# Fitting a minibinder to the helices and strands of CheD

The surface this binder covers has three parts: a strand available for backbone pairing, a loop rich in charged residues, and a helical face where hydrophobic side chains sit among lysines. It belongs to the probable chemoreceptor glutamine deamidase CheD from Seleniivibrio. The 63-residue minibinder meets it with two helices, two short strands and their adjoining loops.

Target sequence: MLNQSESLYLKPGEMFYADSPMVVHTVLGSCVSITMFVRRLGIGMMSHCMLPSSTESVKRGEDIMRYVDCATLYMNKVILEAGADKRETEVKLFGGSNMFTGMNEEAGVGHRNVEAALAIIKKLGYTITSSDTGGQYTRKLYFSLDTGTVYLRKISRIQGM

Starting binder: DEDDVTAEEFEAFLDDFARRAPKRKVKGGGLIITLPSLPEQTRRHVRAVQKSIKNGDDSLGLN

Predicted complex (target, then binder):
């Protein structure tokens, strides 16, 4: 049987793609993850982004999949080239925790990641079918390409709260 | 204005972006994808997207 505890781990700054049944998982704090699933084509993608935009501080050699805007533009390119209609593409958004007690949520990188994700997803013409963002959590996600389901476990990350 | 990117230029940027991406096959048939930074080219095109979002226009054909 498939070993779900040994599923593929998606590191920060990586992008996952498959056109076959797989389970991929990741762990989020202030980072965000966007999943895209097209049931008709059996295609799934998952991002893990650490920063909202590449416009200010991209250095040569840095992996631009770490940026919400770049990663999402790439996902859209792949989905459309596969022949998907945007209306049949299930888009989900997770993460963006504020990892520091006492910090204004709007000043945190987690909040900025969520705002960037919402803006680019809307600009690209997708509808978010489900989301779970913000708060003070570590989020474990398991993305199943069988069904497009994202299984979520939220855990308090802040030690000594 | 360096943010005046046409829809055709933007599509060419995305094609090159997708083509250059290193891809690693994983057990089960999936791919892990990373993209190396191209700072000046990336910044120009990403600024154009941000400008398009802010202005509410479809000059890049994203919608």
């Amino acid at each position: 049987m498939l070993n779900q505890s040994e599923s593929l781990y998606l590191k920060p700054g990586e992008m996952f793609y498959a056109d076959s049944p797989m389970v991929v998982h990741t762990v989020l704090g202030s980072c965000v993850s966007i999943t895209m699933f097209v049931r008709r084509l059996g295609i799934g993608m998952m991002s893990h982004c650490m920063l909202p935009s590449s416009t200010e501080s991209v250095k040569r050699g840095e992996d631009i999949m770490r940026y919400v805007d770049c990663a999402t533009l790439y996902m859209n390119k792949v989905i459309l080239e596969a022949g998907a209609d945007k209306r049949e593409t299930e888009v989900k958004l997770f993460g963006g925790s504020n990892m520091f007690t006492g910090m204004n949520e709007e000043a945190g990188v987690g909040h900025r990641n969520v705002e960037a994700a919402l803006a680019i997803i809307k600009k690209l013409g997708y509808t978010i079918t489900s989301s779970d963002t913000g708060g003070q959590y570590t989020r474990k996600l398991y993305f199943s390409l069988d069904t497009g389901t994202v299984y979520l476990r939220k855990i308090s990350r802040i030690q000594g709260m | 204005d360096e943010d005046d990117v046409t829809a055709e230029e933007f599509e060419a940027f995305l094609d090159d972006f997708a083509r250059r991406a290193p891809k690693r096959k994983v057990k089960g048939g999936g791919l892990i994808i990373t993209l190396p930074s191209l700072p000046e080219q990336t910044r120009r095109h990403v600024r154009a997207v941000q400008k398009s979002i802010k202005n509410g226009d479809d000059s890049l054909g994203l919608n």

Nothing here has been measured, and all structures and effects on binding are a model's predictions. Each trial makes one substitution in the parent sequence, meaning the best binder so far, and is compared with it.

## The central loop and the helices

Trial 1 makes L35I in the binder's central loop, and computed binding goes down. The leucine rests against target I64 and M65, with its backbone hydrogen-bonded to target D63 and I64. The isoleucine variant cannot be placed reliably, so its contacts are unknown. Branching nearer the backbone may disturb a loop whose main chain has to line up with the target.

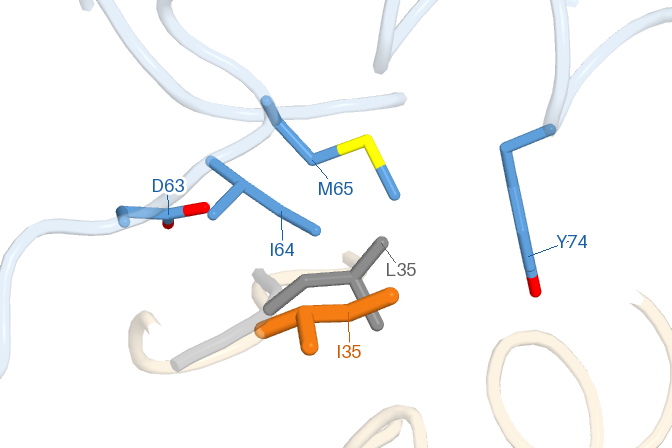
L35I beside target D63, I64, M65 and Y74, with the old side chain in gray, the new one in orange and target residues in blue. Each close-up shows one of several predicted models, with close polar atoms joined by dashes; the description keeps to bonds found in a majority of the models.

D15K, in the first helix, is predicted to be damaging in trial 2. The aspartate forms a salt bridge with target K77, although it also lies near the negative target E81. Lysine reverses the charge and leaves the binding position uncertain, suggesting that pairing with K77 matters more than relieving repulsion from E81.

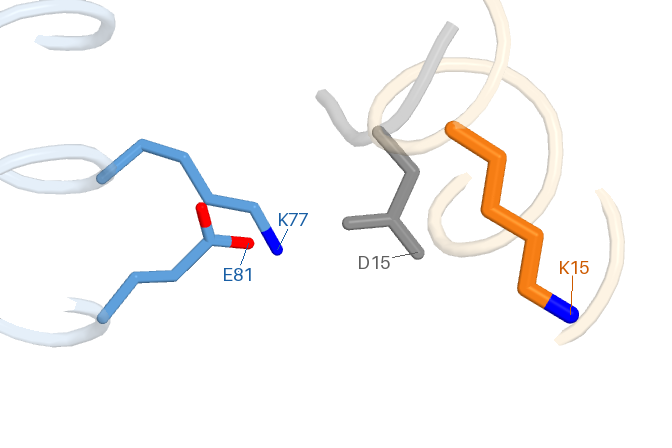
D15K, laid onto the parent's pose, with target K77 and E81.

Trial 3 puts T42V in the second helix, and predicted binding is essentially unchanged. Threonine only grazes target S54, I64 and C70, and valine grazes I64 alone, while binder P39 loses its contact with target R60. The hydroxyl seems to contribute little, and the parent sequence stays as it is.

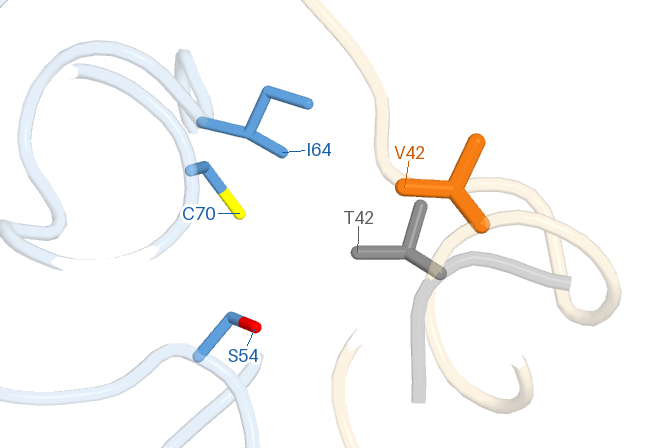
T42V with target S54, I64 and C70.

## Around target K123

With D57T in the binder's tail, trial 4 ranks lower. The aspartate hydrogen-bonds to target K123 through its backbone, and the variant has no dependable placement. Threonine offers the same backbone groups, so that contact alone does not explain the result.

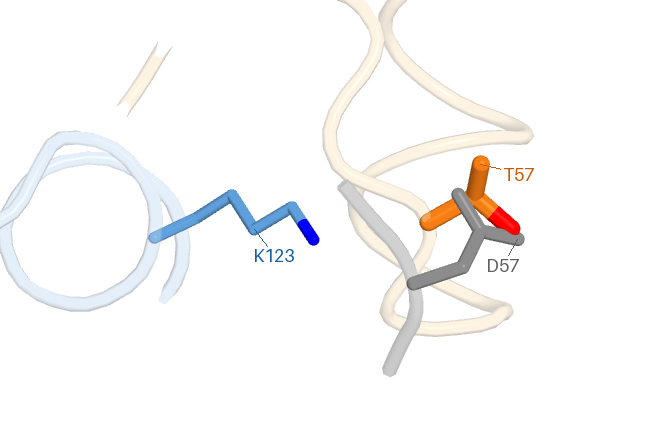
D57T with target K123.

Trial 5 introduces I53D in the second helix, and the modelled interface deteriorates. Isoleucine nestles against target A119, I120 and K123, whereas with aspartate the model cannot settle on an arrangement. A short, charged side chain probably gives up that packing and pays a price for being shielded from water.

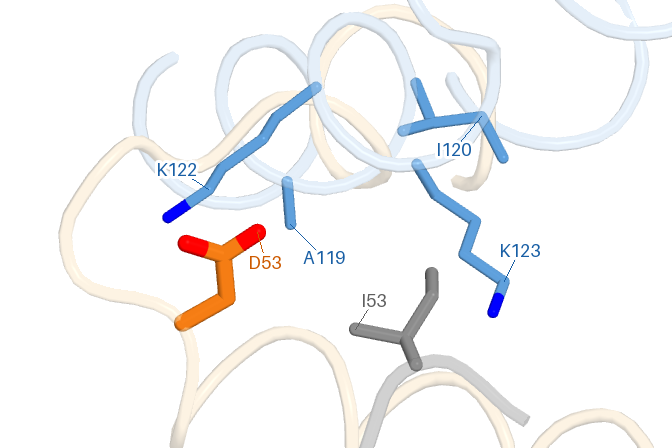
I53D, laid onto the parent's pose, with target A119, I120, K122 and K123.

Back in the tail, D58E reduces predicted binding in trial 6. The aspartate only brushes target K123, and glutamate keeps its charge, yet the variant's position on the target is uncertain. The contacts offer no clear reason.

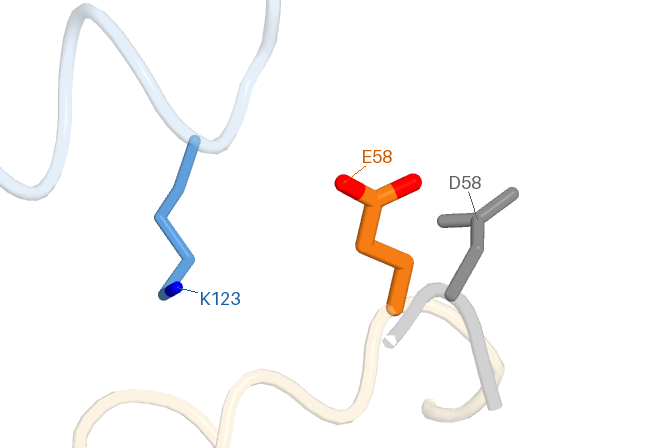
D58E with target K123.

## The target's helical face

Trial 7 makes A18V in the first helix, and computed binding goes up. Alanine hardly reaches target Y74 and K77, while valine sits against both and against target V78. Its two extra methyl groups appear to fill spare room, outweighing the contacts that binder P39 loses with target V58 and R60. A18V joins the parent sequence.

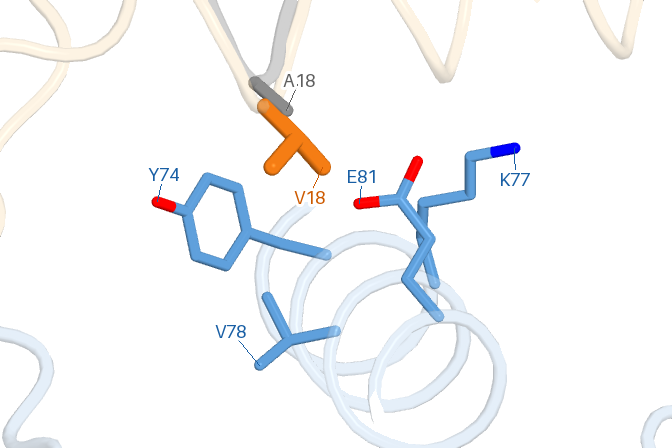
A18V with target Y74, K77, V78 and E81.

L62F, near the end of the tail, ranks far lower in trial 8. Leucine lies against target K123 and L124, and its backbone hydrogen-bonds to target K86. The variant yields no trustworthy complex. Phenylalanine is also hydrophobic, but its broad, rigid ring may not fit the same space.

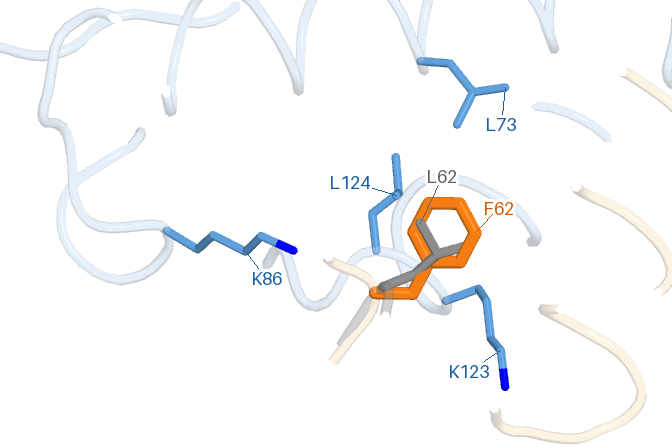
L62F with target L73, K86, K123 and L124.

Trial 9 revisits the first helix with V18M, which is predicted to be tolerated. Methionine touches the same target residues as valine: Y74, K77 and V78. Extra length seems to add nothing once this patch is reached, and valine stays.

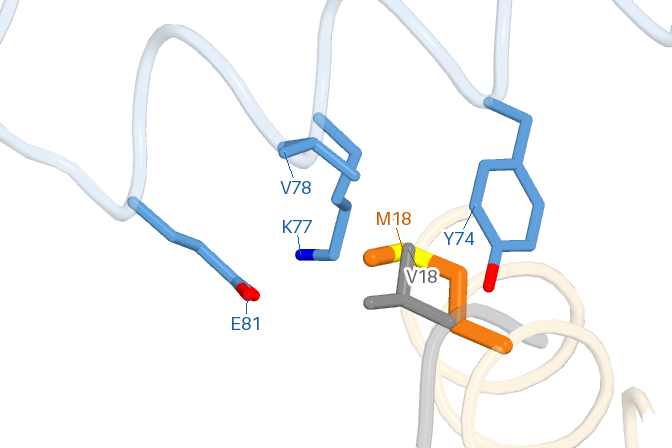
V18M with target Y74, K77, V78 and E81.

Next door, F17M improves predicted binding in trial 10. Phenylalanine contacts target I64 and Y74. Methionine keeps only Y74, while binder Q50 gains a contact with target T55. A slimmer, more flexible side chain may let the binder seat itself better, though the contacts do not establish this. F17M is carried forward.

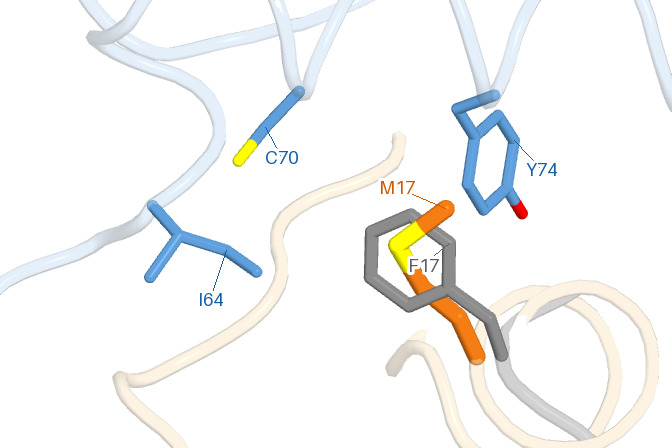
F17M with target I64, C70 and Y74.

Trial 11 places V46M in the second helix, and computed binding goes up sharply. In the parent, valine leans on target T55 in the loop. Methionine instead lies against target D69, C70 and L73, and binder R43 gains a hydrogen bond to the backbone of target V58. The longer side chain probably fills space along the target helix that valine cannot. V46M enters the parent sequence.

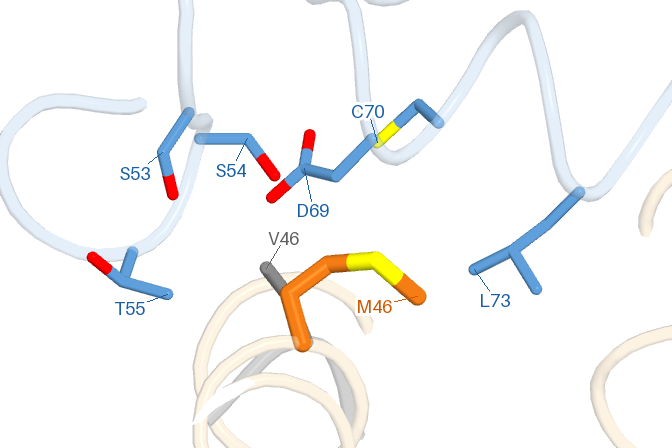
V46M with target S53, S54, T55, D69, C70 and L73.

## The strands and the tail

In trial 12, I33M in the second strand is predicted to be damaging. Isoleucine pairs its backbone with target M15 and rests its side chain on target M15 and Y74. Methionine keeps all this and adds target F16 and Y17, while binder S37 stops packing against target E62. Touching more residues need not mean a better fit, and isoleucine's branched shape may support the strand better.

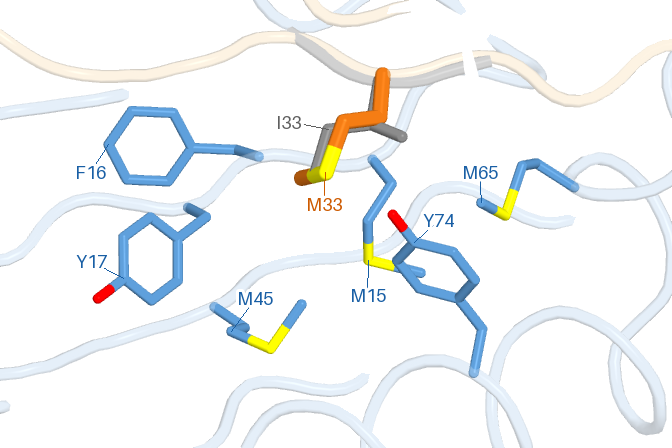
I33M with target M15, F16, Y17, M45, M65 and Y74.

The tail substitution D57E leaves computed binding about level in trial 13. The backbone hydrogen bond to target K123 survives, and binder N63 picks up a contact with target L124. Since threonine ranks lower here, the position may prefer a negative charge or dislike branching next to the backbone. The parent keeps aspartate.

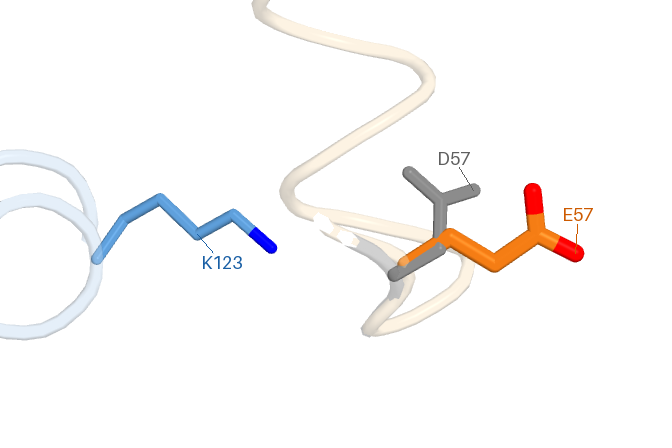
D57E with target K123.

Trial 14 makes V26G in the first strand, and the modelled interface deteriorates. Valine covers target L8, which glycine scarcely reaches, and binder S37 loses its packing against target E62. Removing the side chain probably costs a hydrophobic contact and loosens the strand too.

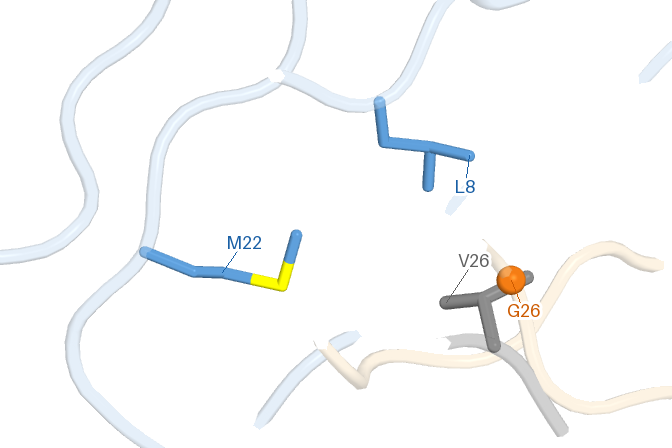
V26G with target L8 and M22.

With I33T in the second strand, predicted binding is reduced in trial 15. Threonine retains the backbone pairing with target M15 and the contact with target Y74, but no longer packs against M15. Binder T34 gains a contact with target E14, and binder S37 gains hydrogen bonds to the backbone of target K59 and G61, without making up the difference. Threonine is branched like isoleucine but smaller and polar, so alongside I33M this suggests that both shape and hydrophobic bulk matter.

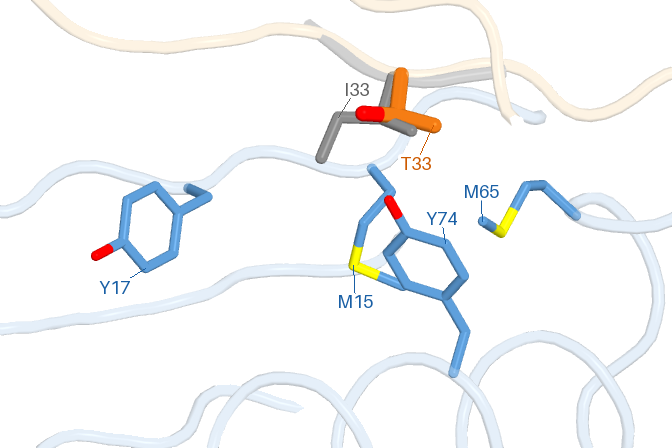
I33T with target M15, Y17, M65 and Y74.

Trial 16 brings R24Y to the first strand and ranks about the same. Arginine forms a salt bridge with target E14, whereas tyrosine finds no lasting partner. Binder P36 gains a contact with target G61, so the bridge may be either unimportant or compensated for. Arginine is retained.

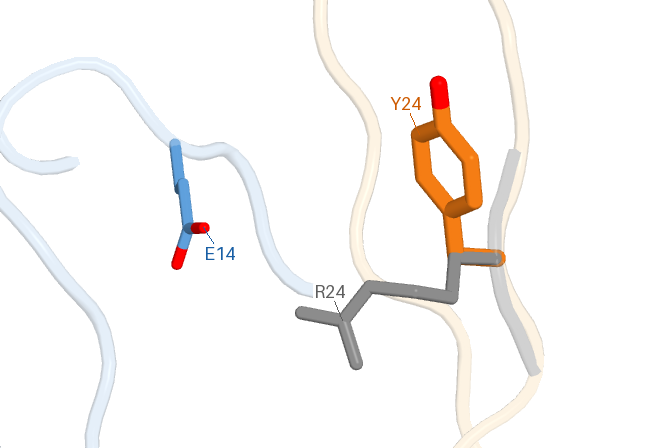
R24Y with target E14.

## What CheD wants from a binder

The best design combines F17M, A18V and V46M. It ranks far higher than the start, and its interface is predicted with confidence.

Final binder: DEDDVTAEEFEAFLDDMVRRAPKRKVKGGGLIITLPSLPEQTRRHMRAVQKSIKNGDDSLGLN

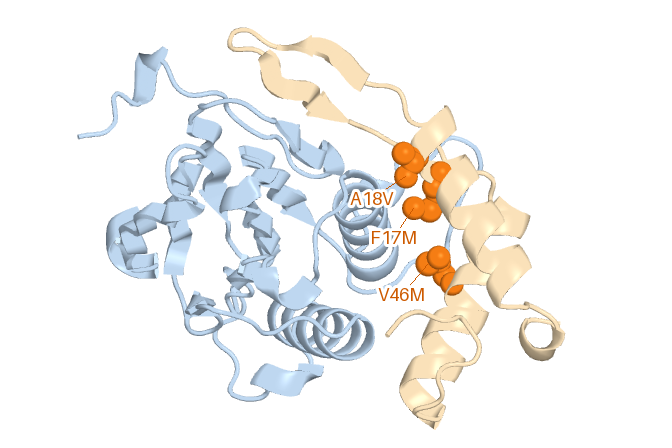
The whole final complex, with the target in pale blue, the binder in pale orange and the side chains that differ from the start as orange spheres.

On the helical face, the predictions favor hydrophobic side chains matched to the available space. Methionine at binder position 46, reaching target D69, C70 and L73, gives the largest gain. Around target Y74, they prefer methionine to phenylalanine at binder position 17, and valine or methionine to alanine at 18. Binder I53 and L62 cover the patch around target K123, where aspartate at 53 and especially phenylalanine at 62 are best avoided.

Along the target's strands and loop, the predictions favor backbone pairing supported by branched hydrophobic residues: binder I33 over methionine or threonine, L35 over isoleucine, and V26 over glycine.

Charges matter unevenly in the model. It favors aspartate over lysine at binder position 15, opposite target K77, and in the tail an acidic residue at 57 and aspartate over glutamate at 58. Binder positions 24 and 42 look more forgiving, each accepting the one substitution tried with little change in predicted binding.